The target was a DUF86 domain-containing protein from Methanosarcinales.

Target sequence: MTQKDRYLSKFERFIREEEFILTHRIEDEVTERALLYALEVAIEISMDIIAMKIRDMGLKVEDDATNIERITREGILSTSEADFLRQMNGVRNFIVHRYNHLDMDIINEALSRIDELKGIIVKIAEY

Starting minibinder sequence: SEEEEEEAEEEFRSQMSRLRKLIRRYAGKETGYRDAFLALVKIMMKDSDELTESQKKFLRDLEAKLQKLKRREERRLRRRRRRRRR

Backbone model:
């Protein structure tokens, strides 16, 4: 399996989850669970793409926070783009841990910004 | 080796089949999915030393088609915005 096939698989899955996010909204427990899952997967794919790019550049792949910092130092992302990625990764971690009650304002904001996330991973992959 | 060349060609055709199906599925959507497809084409072209001339031509033709579709959609969006303002 080549590196090109890995990016194809990641983008295929991201686009599928993004389409679901853009065509649904939280209306009940079923849609809530589905949209939380779609958001979690899309963010996880974004972190995978960052790690893949770092590896393509011959750099050491580490944890998500370190990888975001490293790709920013390489000049691929602006500081505001890096801050956005940290915020989205924080949302994923919040969903995974399910601390007490999810803050639905934070979740809905992240869902509304999914196309911005897509633009950033496209920018990273192209570099 | 002859086996390695044949395996690489089959993998390329498999990847192109998958990409073409994905492009067709999202044809007509107004989101920026064409940017993602263009990124994938660029990634595939970066290993040009491993691509045959036929494969390079195929990717360049696909890139040109995606760029044409992207520009056409951008013109449609601009016309839509002008009509709303009038």
């Amino acid at each position: 399996m080549t590196q090109k096939d890995r990016y194809l698989s990641k983008f295929e899955r991201f686009i599928r989850e993004e389409e679901f996010i853009l065509t649904h909204r939280i209306e009940d427990e079923v849609t809530e669970r589905a949209l939380l899952y779609a958001l979690e997967v899309a963010i996880e794919i974004s972190m995978d793409i960052i790690a893949m790019k770092i590896r393509d550049m011959g750099l050491k792949v580490e944890d998500d926070a370190t990888n975001i910092e490293r790709i920013t130092r390489e000049g691929i992302l602006s500081t505001s783009e890096a801050d956005f990625l940290r915020q989205m990764n924080g949302v994923r971690n919040f969903i995974v841990h399910r601390y007490n009650h999810l803050d639905m304002d934070i979740i809905n904001e992240a869902l509304s910004r999914i196309d911005e996330l897509k633009g950033i991973i496209v920018k990273i992959a192209e570099y | 080796s002859e086996e390695e060349e044949e395996e690489a060609e089959e993998e390329f055709r498999s990847q192109m089949s998958r990409l073409r199906k994905l492009i067709r599925r999202y044809a007509g959507k107004e989101t920026g999915y064409r940017d993602a497809f263009l990124a994938l084409v660029k990634i595939m072209m970066k290993d040009s030393d491993e691509l045959t001339e036929s494969q390079k031509k195929f990717l360049r033709d696909l890139e040109a088609k995606l760029q044409k579709l992207k520009r056409r959609e951008e013109r449609r969006l601009r016309r839509r915005r002008r009509r709303r303002r009038r």

All structures and outcomes described here were computed, and none was confirmed by experiment.

## Trial 1: L40I

In the binder's second helix, L40 lay against the target's Y7, L8 and F11. Swapping it for isoleucine left the modelled interface about as good, and the starting design remained the template. I40 kept L8 and F11 but lost Y7, a contact that seemed dispensable here.

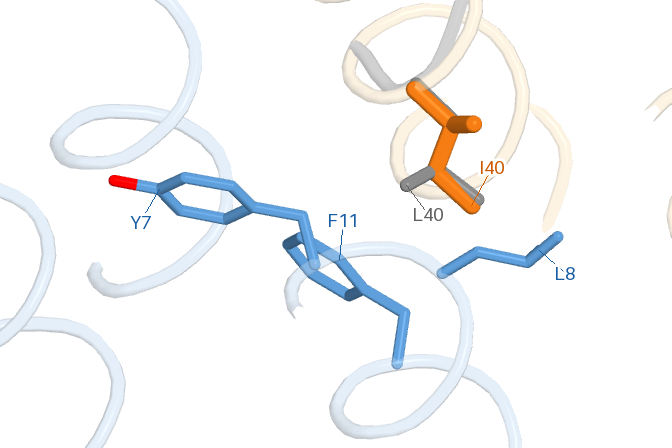
L40I beside target Y7, L8 and F11, with the old side chain gray, the new one orange and target residues blue. Only one of the repeated predictions is pictured each time, with dashes for its possible hydrogen bonds; some don't hold up in repeat predictions, and the text doesn't count them.

## Trial 2: L22Y and F37K

Binder L22, in the first helix, touched target E12, while F37, in the second, rested on target I15. The double swap underperformed badly in silico and was dropped. No reliable binding position emerged. Tyrosine may have been too bulky, or lysine unsuited to a hydrophobic contact, but their effects could not be separated.

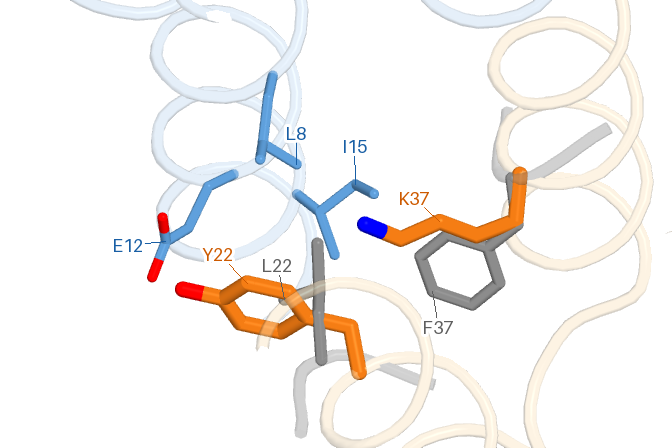
L22Y and F37K overlaid on the template's pose, near target L8, E12 and I15.

## Trial 3: F58E

F58, in the binder's third helix, had no consistent contact with the target. With glutamate there, the modelled interaction got stronger, and this variant became the template. E58 also stayed clear of the target, although binder Y33 gained a hydrogen bond to target E19. The effect was presumably indirect, since local contacts did not explain it.

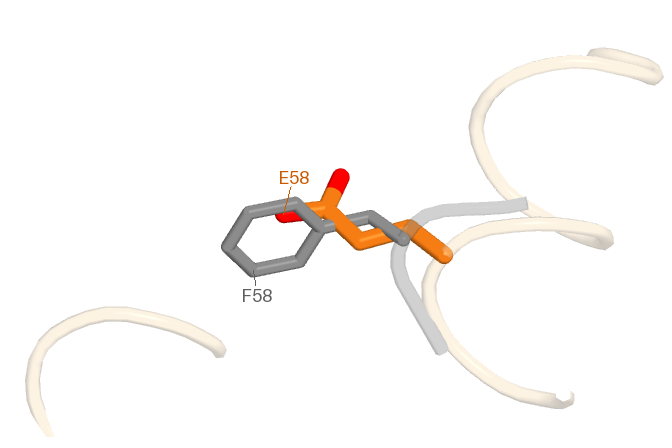
F58E, with no target residue near enough to draw.

## Trial 4: E11D

E11, in the binder's first helix, sat near the similarly charged target D5. Shortening it to aspartate had a neutral predicted effect, so the template stood. D11 only grazed target T2, and easing the apparent repulsion brought no evident benefit.

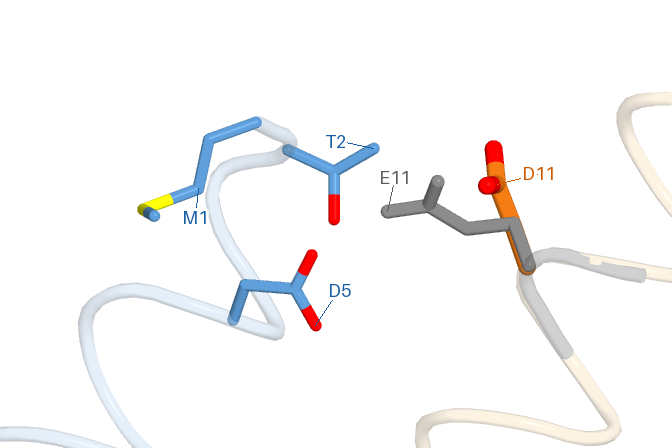
E11D near target M1, T2 and D5.

## Trial 5: E50L

The binder's loop residue E50 made no lasting target contact. A leucine version performed much like the template in silico and was not kept. L50 made no lasting contact either, which probably explained the indifference to charge.

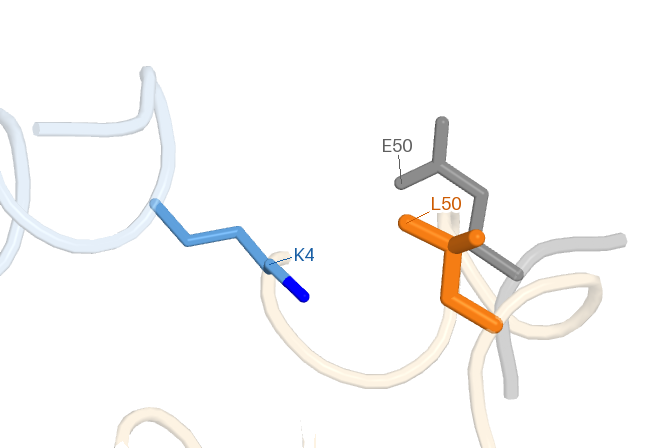
E50L with target K4 nearby.

## Trial 6: G32D and L40A

Binder G32, in a loop, formed a backbone hydrogen bond to target K118, and L40 covered target Y7, L8 and F11. Together these swaps left the modelled interaction essentially level, and the template was retained. D32 preserved the bond, which needed no particular side chain, while A40 reached only L8. Binder Q15 and L19 picked up packing on target D5 and L8, respectively, perhaps offsetting losses that included binder K29's salt bridge to target E19.

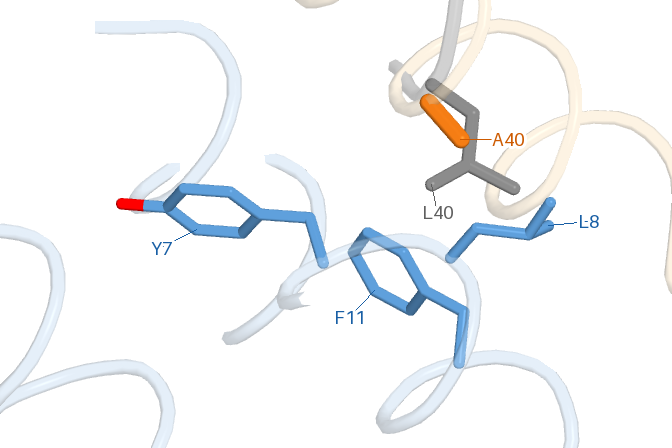
L40A facing target Y7, L8 and F11.

## Trial 7: R18Y

From the binder's first helix, R18 touched target L8, hydrogen-bonded to S9 and formed a salt bridge with E12. Tyrosine had a strongly negative predicted effect and was discarded. The variant could not be placed with confidence, plausibly because a neutral, rigid ring could not replace arginine's flexible reach and positive charge.

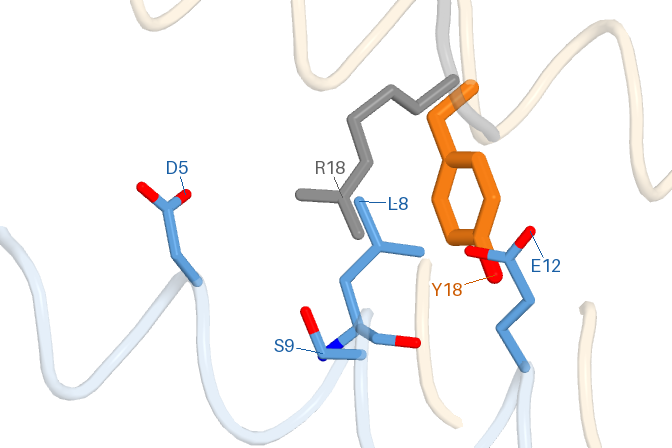
R18Y superimposed on the template's pose, by target D5, L8, S9 and E12.

## Trial 8: K42Y

K42, in the binder's second helix, leaned on target E126. On swapping in tyrosine, the modelled interface deteriorated sharply, so lysine stayed. The binder adopted a different pose, with Y42 against target L8. A positive side chain beside the acidic E126 may have helped set the original orientation.

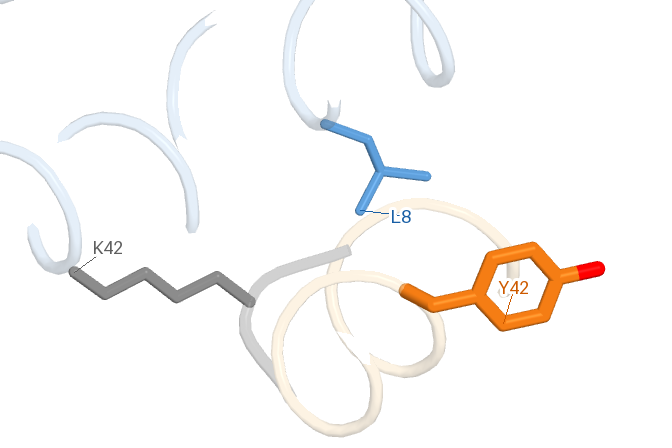
K42Y and target L8, with the old binder overlaid on the new pose.

## Trial 9: R25V and L40R

Binder R25, in the first helix, had no stable contact in the template, whereas L40 sat on target Y7, L8 and F11. The modelled interaction got much weaker with this pair, which was rejected. No convincing complex formed. Since position 40 had tolerated smaller nonpolar residues, forcing a long, charged one into that hydrophobic patch was a likely cause, though R25V may have contributed.

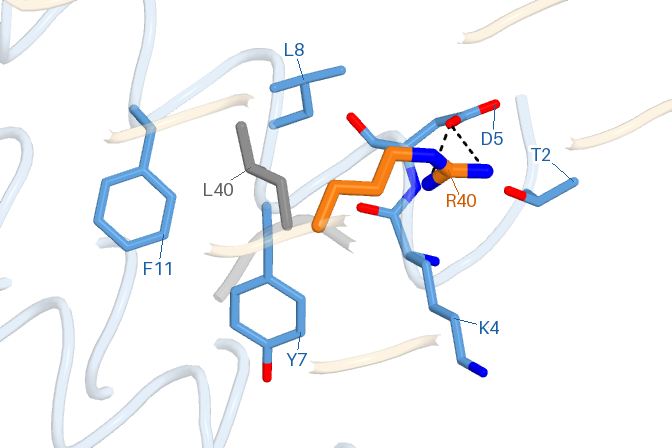
L40R among target T2, K4, D5, Y7, L8 and F11.

## Trial 10: E11Y

Binder E11, still close to the negative charge of target D5, was swapped for tyrosine. The predicted effect was negligible, and the template was unchanged. Y11 packed against D5 and hydrogen-bonded to it. As with aspartate, the result suggested that this position mattered little, even when its contacts looked more favorable.

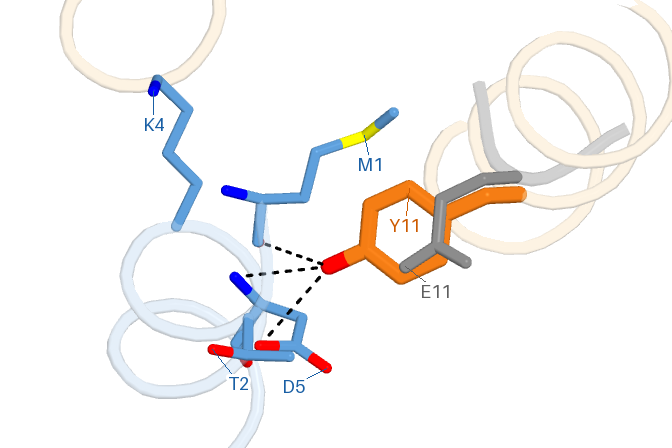
E11Y alongside target M1, T2, K4 and D5.

## Trial 11: A36I and D47F

A36, in the binder's second helix, met target F11, and the loop residue D47 touched target K4. This combination fell far below the template in silico and was abandoned. Its placement was uncertain. Isoleucine could have crowded F11, and phenylalanine removed a negative charge beside K4, but neither swap was tested alone.

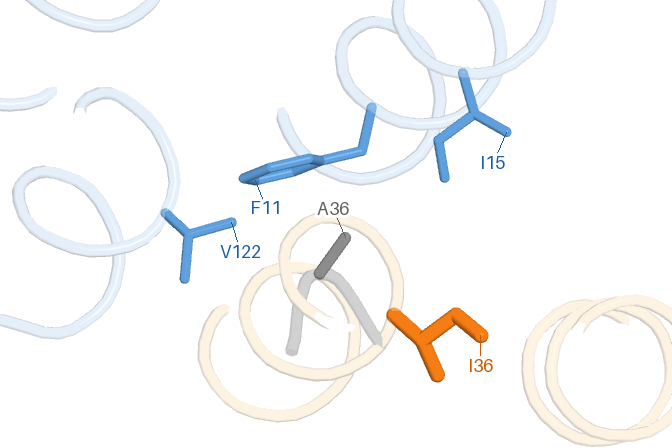
A36I mapped onto the template's pose, near target F11, I15 and V122.

## Trial 12: Y26L

Y26, in the binder's first helix, lay across target I15 and E19. The leucine variant underperformed in silico and was set aside. L26 touched the same residues, and binder R25 gained a salt bridge to E19. However, binder Y33 lost its hydrogen bond to E19, and D35 its salt bridge to target K118. The larger aromatic ring may have supported these surrounding contacts.

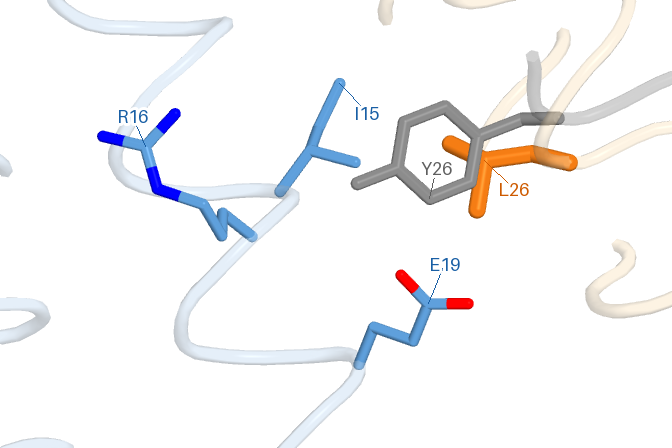
Y26L against target I15, R16 and E19.

## Trial 13: A39I

A39, in the binder's second helix, sat against target E126. The predicted effect of isoleucine was severely negative, and alanine was kept. No dependable pose was found, suggesting that a branched side chain did not fit where the helix approached the target.

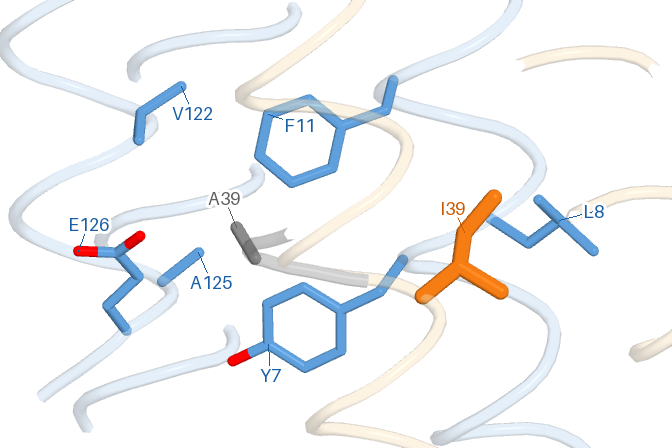
A39I placed on the template's pose, amid target Y7, L8, F11, V122, A125 and E126.

## Trial 14: L19A

L19, in the binder's first helix, had no persistent target contact. Trimming it to alanine made the modelled interaction far weaker, so the template stayed. The variant lacked a credible pose. Interface contacts did not account for this, but leucine may have helped hold the binder's helices together.

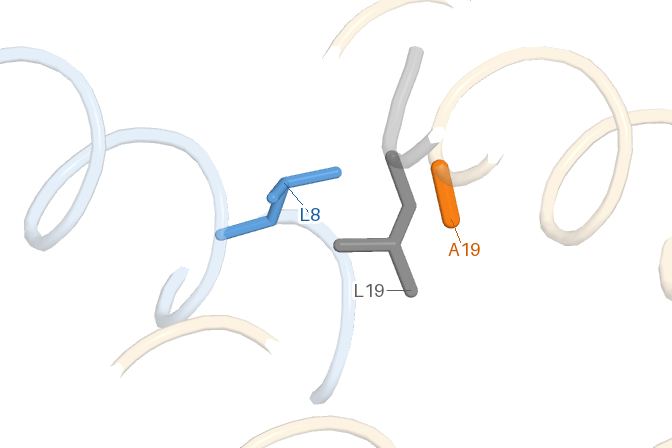
L19A near target L8.

## Trial 15: Q15H and D35I

Binder Q15, in the first helix, hydrogen-bonded to target D5. D35, in the second, touched target K118 and V122 and formed a salt bridge with K118. After both swaps the modelled interface deteriorated greatly, and neither was kept. The pose shifted, leaving H15 on target K4 and I35 on K118, while binder K29 and Y33 lost their bonds to target E19. Either polar residue might have been keeping the binder aligned.

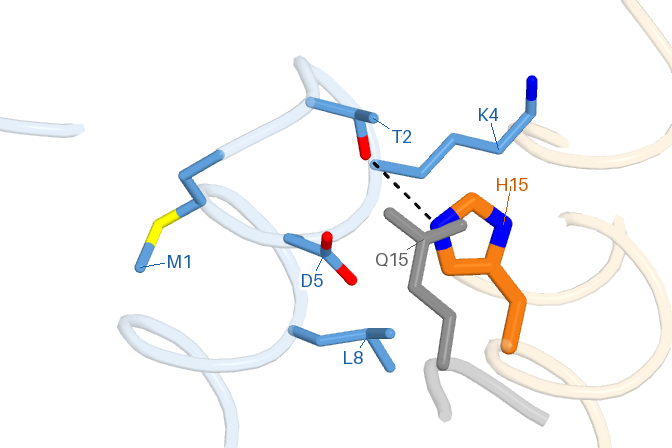
Q15H near target M1, T2, K4, D5 and L8.

## Trial 16: A39Q

Binder A39, next to target E126, was this time swapped for glutamine. The variant underperformed by a wide margin in silico and was discarded. Q39 still touched E126, but binder Y33 lost its hydrogen bond to target E19, and D35 its packing on target K118. With both a polar and a nonpolar replacement faring poorly, size was the likely problem.

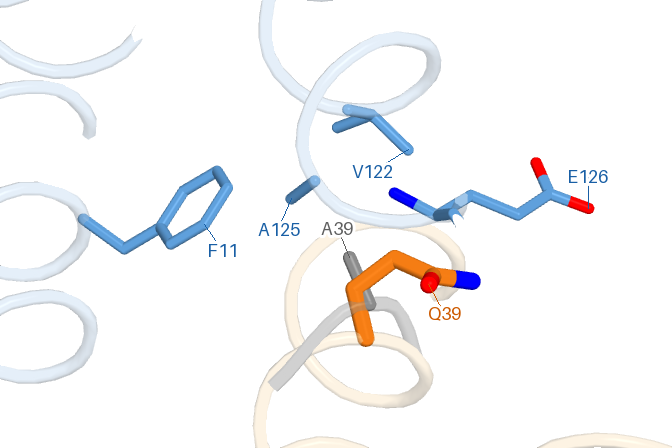
Q39 replacing alanine beside target F11, V122, A125 and E126.

## Trial 17: F37Y and E50Q

Binder F37 rested on target I15, while E50 had no regular partner on the target. The pair had a large negative predicted effect, leaving the template in place. No trustworthy pose resulted. Because position 50 had accepted leucine, suspicion fell on tyrosine's added hydroxyl in a hydrophobic setting, though this was not isolated.

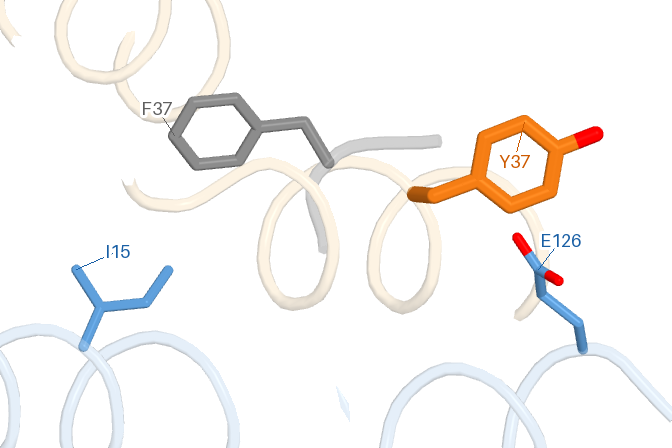
F37Y overlaid on the template's pose, with target I15 and E126.

## Trial 18: I43V

I43, in the binder's second helix, contacted target Y7 and A125. With valine the modelled interface improved, and the variant became the template. V43 held both contacts, binder A39 additionally reached target F11 and V122, and binder K46 gained a hydrogen bond to the backbone of A125. Removing one carbon apparently let the helix settle closer, consistent with the tight space at position 39.

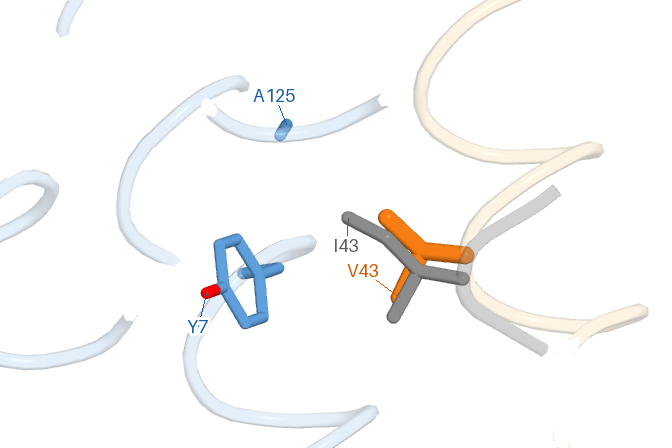
I43V next to target Y7 and A125.

## Trial 19: M44L and K46V

M44, at the end of the binder's second helix, only brushed target K4. K46, in the following loop, hydrogen-bonded to the backbone of target A125, E126 and Y127 but lay near the positive target K53. The double swap outperformed the template in silico and was adopted. L44 packed on K4, both new residues made backbone hydrogen bonds with it, and binder Q15 gained contacts with target K4, D5 and L8. Closer packing or relief of charge repulsion could have helped, so neither swap could take sole credit.

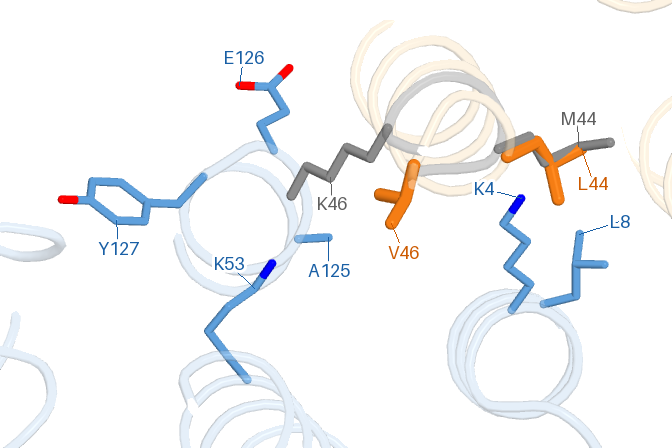
M44L and K46V with target K4, L8, K53, A125, E126 and Y127.

## What the predictions favored

The best design carried F58E, I43V, M44L and K46V. It far outperformed the starting design in silico, and its interface was confidently predicted.

Final sequence: SEEEEEEAEEEFRSQMSRLRKLIRRYAGKETGYRDAFLALVKVLMVDSDELTESQKKELRDLEAKLQKLKRREERRLRRRRRRRRR

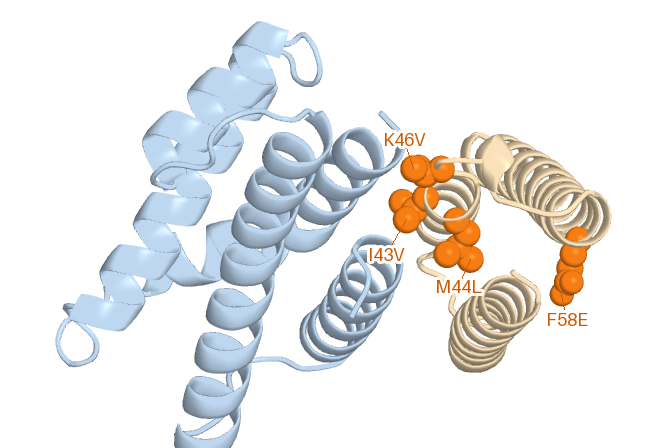
The final complex, with the target pale blue, the binder pale orange and the changed side chains as orange spheres.

The predictions favored a compact, nonpolar face on the binder's second helix, fitted against target Y7, F11, V122 and A125. This meant alanine at 39, valine at 43 and probably alanine at 36, with some freedom among nonpolar residues at 40. Binder F37 and Y26 were best left as the aromatic residues near target I15, and L19 mattered despite lacking steady target contact.

Around this core, the models favored arginine at 18 for target D5, S9 and E12, and lysine at 42 beside target E126. Binder Q15, K29 and Y33 supplied further polar contacts, while L44 and V46 together engaged target K4. Away from the interface, glutamate was preferred to phenylalanine at 58, and positions 11 and 50 offered little leverage.

The changes to avoid, according to the predictions, were added bulk at 39, tyrosine at 18 or 42, trimming L19 or Y26 and, less certainly, charged residues at the hydrophobic positions 37 and 40.